Interviewer: The target is a CheW-like domain-containing protein from a BD1-7 clade bacterium.

Target sequence: MTQHLQQFLHVQCQQFDLLVPVSQIHEVVGSAAAGTQADQHTLRWRDETLPVMNLTAQLTGQADQQVGDYLILSGAEGNHNVAVGVSQVVNIESLAEDAFSEIPQLDFPFNDYFDKAYVHPQRQQCIYRLKDMTLLAEVGEPT

Starting binder: PNRRFRREYREAARAFIRDNDEGEARAINATDVIILKDILRGINPAYQDLVRDAIEVLEEVLA

Structure prediction before any mutation:
């Protein structure tokens, strides 16, 4: 059976480990490099003003989370860009599609953001794959 | 509104478990419990009862 590896950026949002397909990332901007160009709601990037989505706050309900890095992604339908704030970047992972498990569907926001889980062989933690942001209707609307 | 939403989430968890147990969806396995327990550790408190209910049902079915 042929294994096709995909590359993912492994990031953290507090205790959640996430995988973001590298092909979806236009740039990673460190919080220090962003400086005064970023606040809770917007980021100035390449002469654009991008909406900021704090993924940690969305997942945990804690609005005061430190943003260590911003991932610049295409938003819904590819009509705009969005800056996704995460706590930190860990590394790059290469995983085949068959390495992933289904996430139980409970009709809650977790199911809106993530489509698969990678469960470590040691079963000590799970890492969740982010859905393609261009397919998510509500990602760029933080209200 | 939050009591109605909590009840609805619990019912959705039970429906998900019922459908999987009856073979109308994918097979239930221990990995589902592992994933839900991991989610429970950090998920927004508004959804903790939903996730906890799902874990309880899955553990009962898998026991």
């Amino acid at each position: 059976m042929t294994q096709h590896l995909q590359q993912f950026l492994h990031v953290q949002c507090q205790q959640f480990d996430l995988l973001v397909p590298v092909s979806q990332i236009h740039e990673v901007v460190g919080s220090a490099a962003a400086g005064t160009q970023a606040d809770q709601h917007t980021l100035r990037w390449r002469d654009e003003t991008l909406p900021v989505m704090n993924l940690t706050a969305q997942l945990t309900g804690q609005a005061d989370q430190q943003v260590g890095d911003y991932l610049i992604l295409s938003g819904a339908e590819g009509n705009h860009n969005v800056a996704v704030g995460v706590s930190q970047v860990v590394n790059i992972e290469s995983l085949a599609e068959d390495a992933f498990s289904e996430i139980p569907q409970l009709d809650f926001p977790f199911n809106d953001y993530f489509d698969k889980a990678y469960v470590h062989p040691q079963r000590q933690q799970c890492i969740y794959r982010l859905k393609d942001m261009t397919l998510l209707a509500e990602v760029g609307e933080p209200t | 509104p939050n009591r109605r939403f909590r009840r609805e989430y619990r019912e959705a968890a039970r429906a998900f478990i019922r459908d999987n147990d009856e073979g109308e969806a994918r097979a239930i396995n221990a990995t589902d419990v592992i994933i839900l327990k991991d989610i429970l550790r950090g998920i927004n408190p508004a959804y903790q009862d939903l996730v906890r209910d799902a874990i309880e049902v899955l553990e009962e079915v898998l026991a």

Where is the site?

Designer: It is a largely hydrophobic surface spanning the target's P104 to F110 stretch and strand residues A117, V119, C126 and Y128, with L59 to G61 alongside. All structures and outcomes here are computed from modelled interfaces, not measured. Each variant is compared with the template, the best design so far.

Interviewer: True or false: I34L/I39A is predicted to outperform the starting template.

Designer: False, they would about tie, so the template stays. Position 34 only grazes the target either way. In the binder's second helix, A39 keeps target F110 but loses F108 and Y128. Binder L36 and I35 pick those up, perhaps compensating.

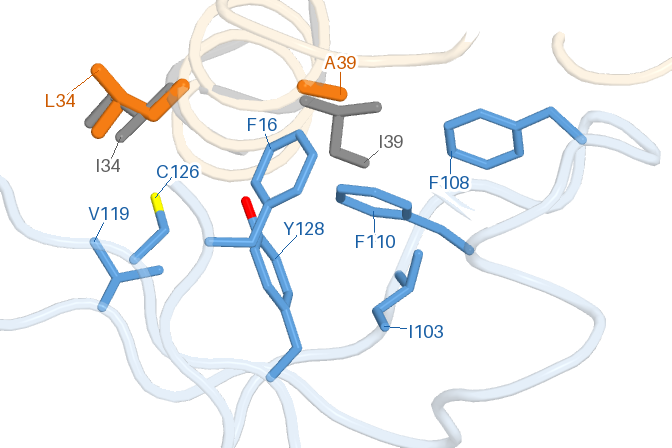
I39A and I34L near target F108, F110 and Y128, with old side chains gray, new ones orange and target residues blue. Dashes in these pictures mark polar contacts in a single prediction; a bond that most other predictions lack is treated as absent in the text.

Interviewer: Is predicted binding better after G23A/L36Y, or not?

Designer: Better, yes, and this becomes the template. Y36 keeps target P104 and adds L106, which binder F5 now reaches too. A23 has no steady contact, but alanine may stabilize the second helix. Either swap could be responsible.

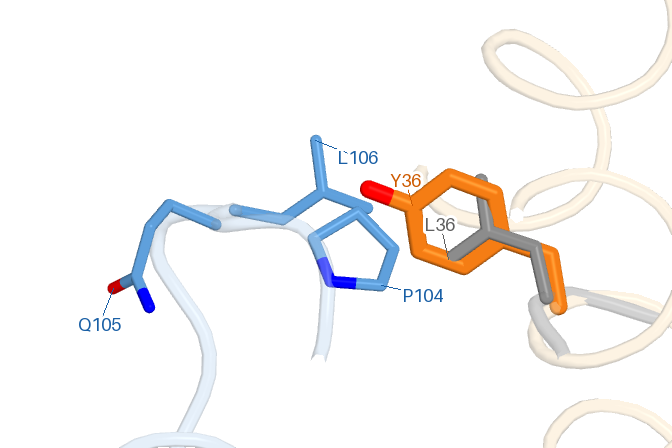
L36Y beside target P104, Q105 and L106.

Interviewer: Before I order F5M/I34A/I39Y, is it expected to hurt binding?

Designer: Yes, binding suffers in the prediction. In the first helix, M5 loses target L106, while A34 gives up target Q124. Y39 keeps isoleucine's aromatic partners, so the lost packing may matter more.

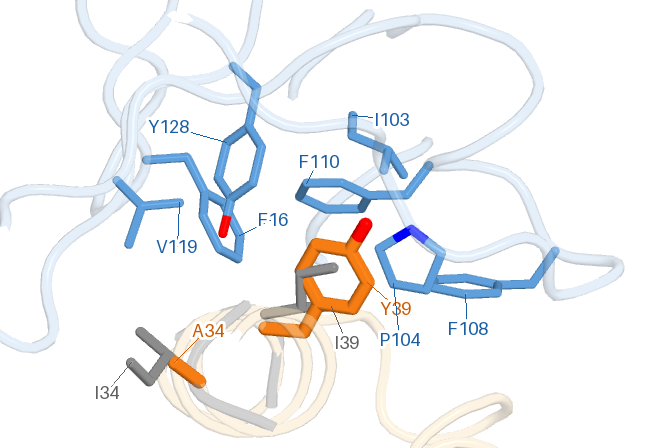
I39Y and I34A near target F108, F110 and V119.

Interviewer: True or false: I35G/R41I/V51S would win in the models.

Designer: False, it falls far behind, with no reliable placement on the target. Binder I35 normally covers target P104, A117, V119 and C126, and V51 in the third helix meets F108. Glycine and serine probably strip away that hydrophobic support, though R41I may contribute.

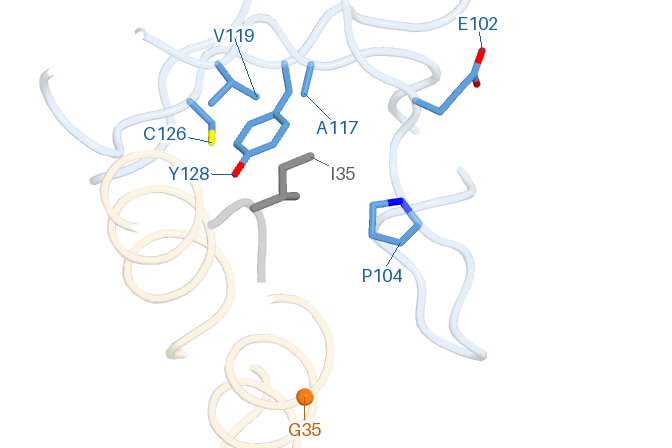
I35G overlaid on the template's pose, near target P104, A117 and V119.

Interviewer: Does I35E/Y47H/L50E improve computed binding, or not?

Designer: Not. It's far worse. E35 brings charge into a hydrophobic patch and loses target A117, while H47, in the binder's loop, loses P109. E50 hydrogen-bonds to the backbone of target D107, but their negative charges sit close and probably repel.

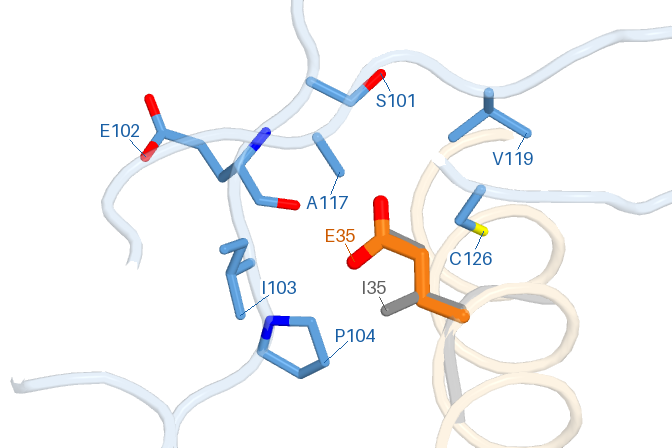
I35E among target P104, A117, V119 and C126.

Interviewer: Would ordering G42A/I43Y/Y47W mean weaker predicted binding?

Designer: Yes, much weaker. A42 gains target F16 and W47 adds F110, but Y43 leaves F108 and binder I39 loses Y128. Enlarging all these loop residues may disturb the neighboring fit.

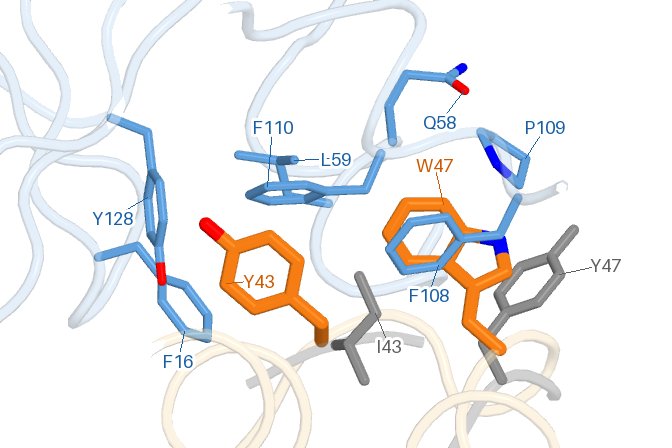
Y47W and I43Y near target L59, F108 and F110.

Interviewer: True or false: I43N/Y47V is modelled to beat the template.

Designer: False, it would underperform. Polar N43 leaves target F108, and the shorter V47 misses P109. Binder N44 also loses its backbone hydrogen bond to target L59, suggesting a less securely seated loop.

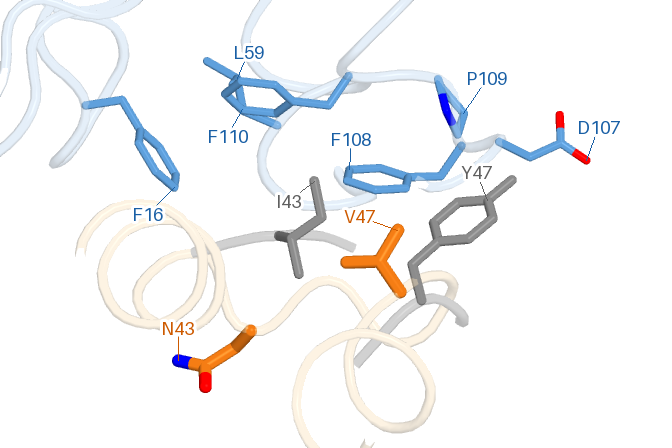
Y47V and I43N near target L59, F108 and P109.

Interviewer: Is predicted binding better with D32S/I35F/Y36F?

Designer: No, far worse. S32 and F36 keep their target partners, but F35 trades A117, V119 and C126 for I103, F110 and Y128. The ring seems to fit isoleucine's place poorly, despite being hydrophobic.

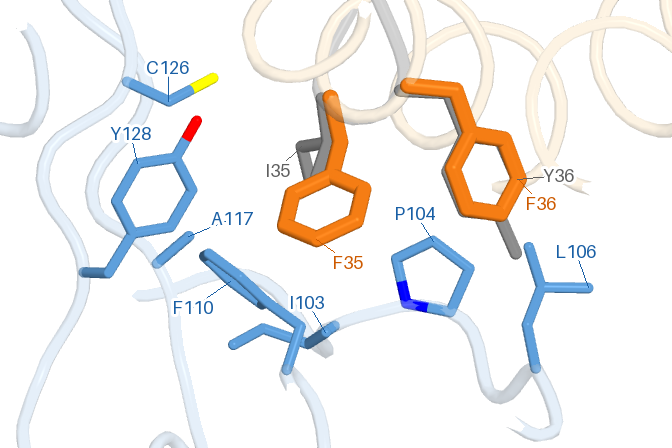
I35F and Y36F near target P104, L106 and Y128.

Interviewer: Before I39W/L50I/V51F goes on the order sheet, does it hurt in the models?

Designer: Yes, badly, and the binder shifts. W39 loses target F108 and Y128, positions 50 and 51 lose steady contact, and the backbone bond to target L59 goes. The added bulk may force the move.

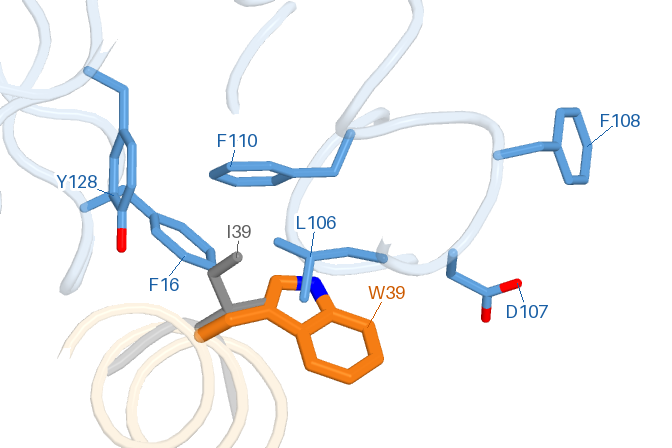
I39W among target F16, L106, F108 and F110.

Interviewer: True or false: I39V/N44P/L50M has the predicted edge.

Designer: False, it does worse. Proline has no backbone NH to donate, and position 44 loses its bond to target L59 and its contact with G61. V39 drops target F108, although M50 picks it up.

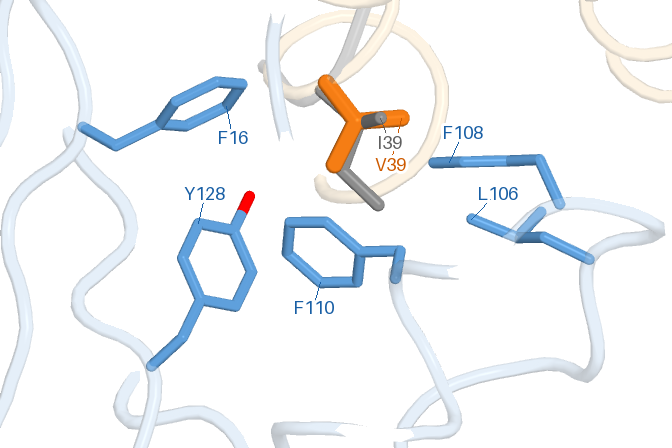
I39V near target F16, F108, F110 and Y128.

Interviewer: After Y36L/I43V/N44D, is computed binding better, or not?

Designer: Better, so this is the new template. V43 meets target F110 instead of F108, and D44 preserves the backbone bond to L59. Restored L36 gives up target L106, which binder Y9 now touches. Tyrosine at 36 is dispensable here, but no single swap can claim the gain.

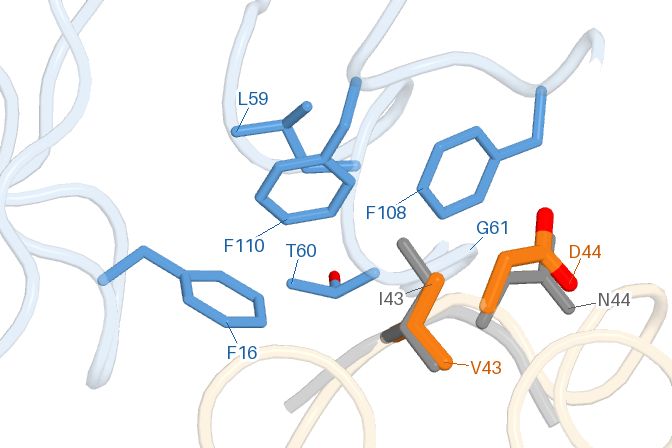
N44D and I43V near target L59, T60, G61 and F110.

Interviewer: Should I expect I35R/D38N to hurt binding if I order it?

Designer: Yes, severely in the prediction, which finds no dependable binding arrangement. A long, charged arginine probably cannot fit I35's hydrophobic patch. D38N also alters the residue that hydrogen-bonds to target Y128, so the blame may be shared.

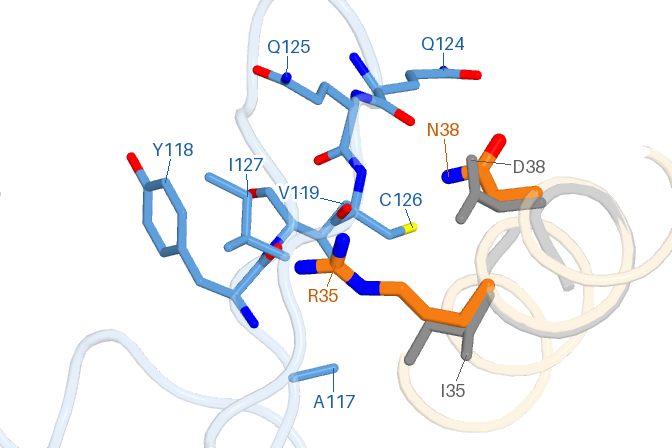
I35R and D38N overlaid on the template's pose, near target A117, V119 and C126.

Interviewer: True or false: I34M/D38S/L50I would come out ahead in the models.

Designer: False, it trails by far. M34 rests against target V119, and S38 still bonds to Y128. However, I50 and binder F5 lose target L106, V43 loses F110, and R41 loses its backbone bond to Q15. Those scattered losses may add up.

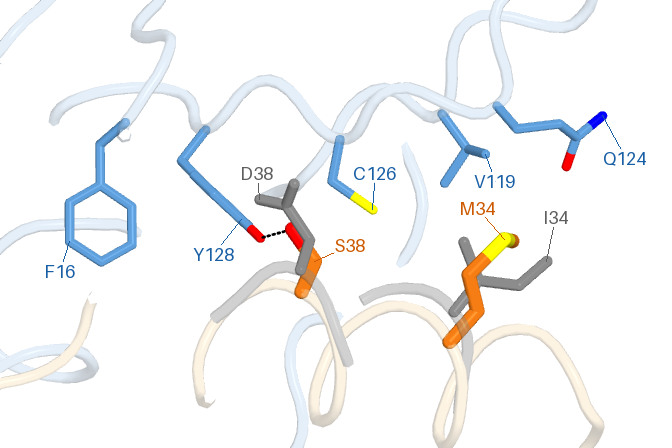
D38S and I34M near target V119, C126 and Y128.

Interviewer: Does F5A/T31S/R41E give better predicted binding, or not?

Designer: Not. It's much worse. Position 31 remains marginal, but A5 and binder Y9 both lose target L106, probably leaving that leucine less buried. E41 reverses a charge and loses the bond to target Q15.

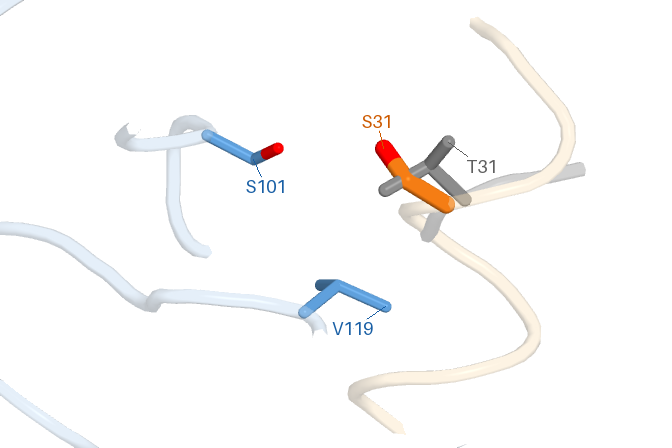
T31S beside target S101 and V119.

Interviewer: Before I order T31D/L36F/D44E, is it predicted to do harm?

Designer: Yes, a great deal. D31 gains a hydrogen bond to target S101, and F36 adds L106. E44 keeps the L59 bond but loses target G61. These contacts don't explain so large a drop.

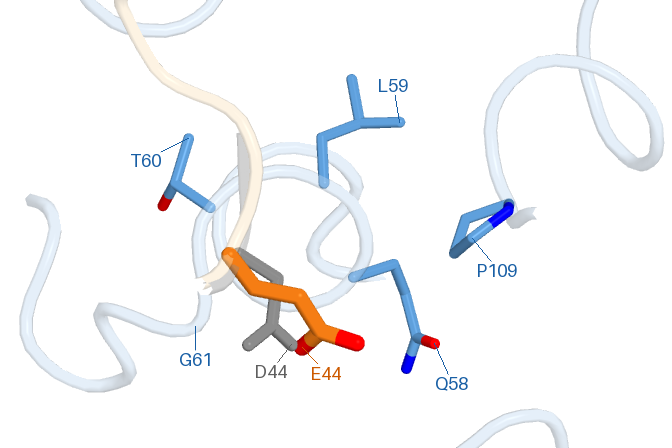
D44E near target L59, T60 and G61.

Interviewer: True or false: D38K/I39L/L50I is expected to outperform the template.

Designer: False, it would do far worse. K38 loses the side-chain bond to target Y128, which the backbones of binder I35 and L39 now engage. I50 keeps target L106, but V43 loses F110. Lysine may suit this spot poorly, though nothing isolates it.

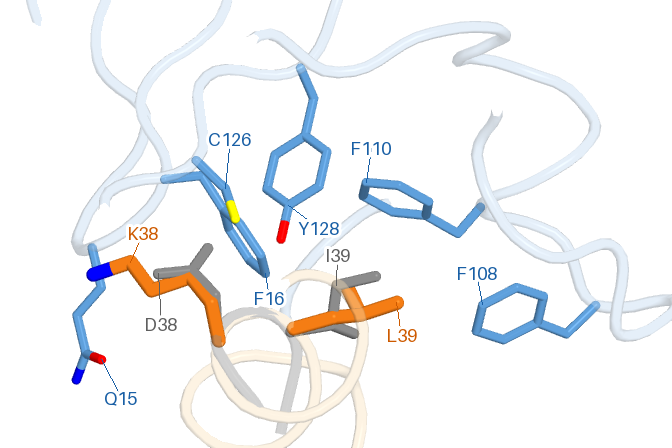
I39L and D38K near target F110, C126 and Y128.

Interviewer: Is modelled binding better after I39V/Y47W/A54F?

Designer: No, far worse. Each swapped position keeps its partners, yet binder F5 and Y9 lose target L106, and V43 loses F110. A bulky F54 may crowd its neighbors away from L106.

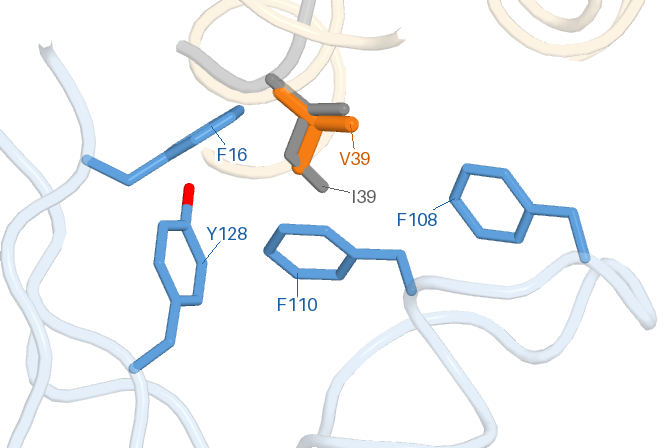
I39V near target F108, F110 and Y128.

Interviewer: Would putting I39R/D44N on the order sheet cost predicted binding?

Designer: Yes, heavily. R39 places a charge against target F108 and F110 and loses Y128. N44 now only skims target L59 to G61. Asparagine makes the L59 bond in earlier templates, so arginine is the likelier cause.

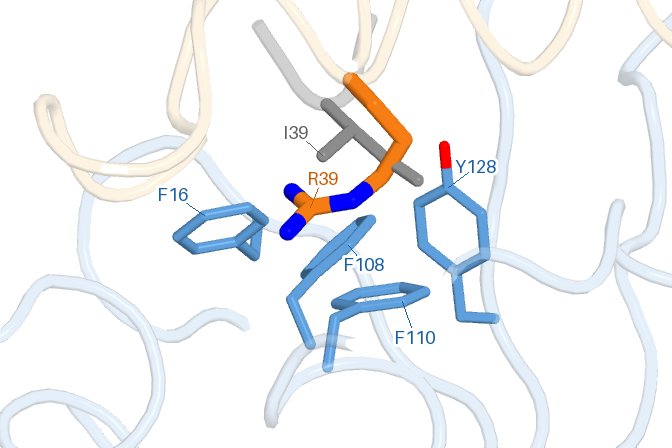
I39R among target F16, F108, F110 and Y128.

Interviewer: Which design is best overall?

Designer: The one carrying G23A/I43V/N44D relative to the start. It is predicted to bind far better than the starting design, with a confidently modelled interface.

Final sequence: PNRRFRREYREAARAFIRDNDEAEARAINATDVIILKDILRGVDPAYQDLVRDAIEVLEEVLA

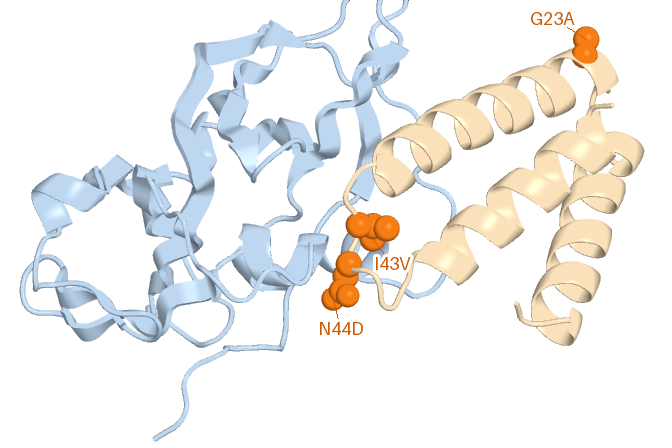
The final complex, with the target pale blue, the binder pale orange and side chains differing from the start as orange spheres.

Interviewer: What does this target want from a binder?

Designer: The predictions favor moderately sized hydrophobic side chains in the second helix: I35 against target P104, A117, V119 and C126, and I39 against F108, F110 and Y128, although alanine at 39 is tolerated alongside I34L. Binder F5, Y9, L50 and a small A54 surround target L106. Binder V43, Y47 and V51 cover the target's F108 to F110 stretch.

The favored polar links are binder D38 to target Y128, R41's backbone bond with Q15, and the backbone of D44 to that of L59.

The models argue against charge at binder 35 or 39, glycine at 35, proline at 44, an acid facing target D107, and larger aromatics at 35, 39, 43, 47, 51 or 54. Those swaps all come with others, so each warning is an inference.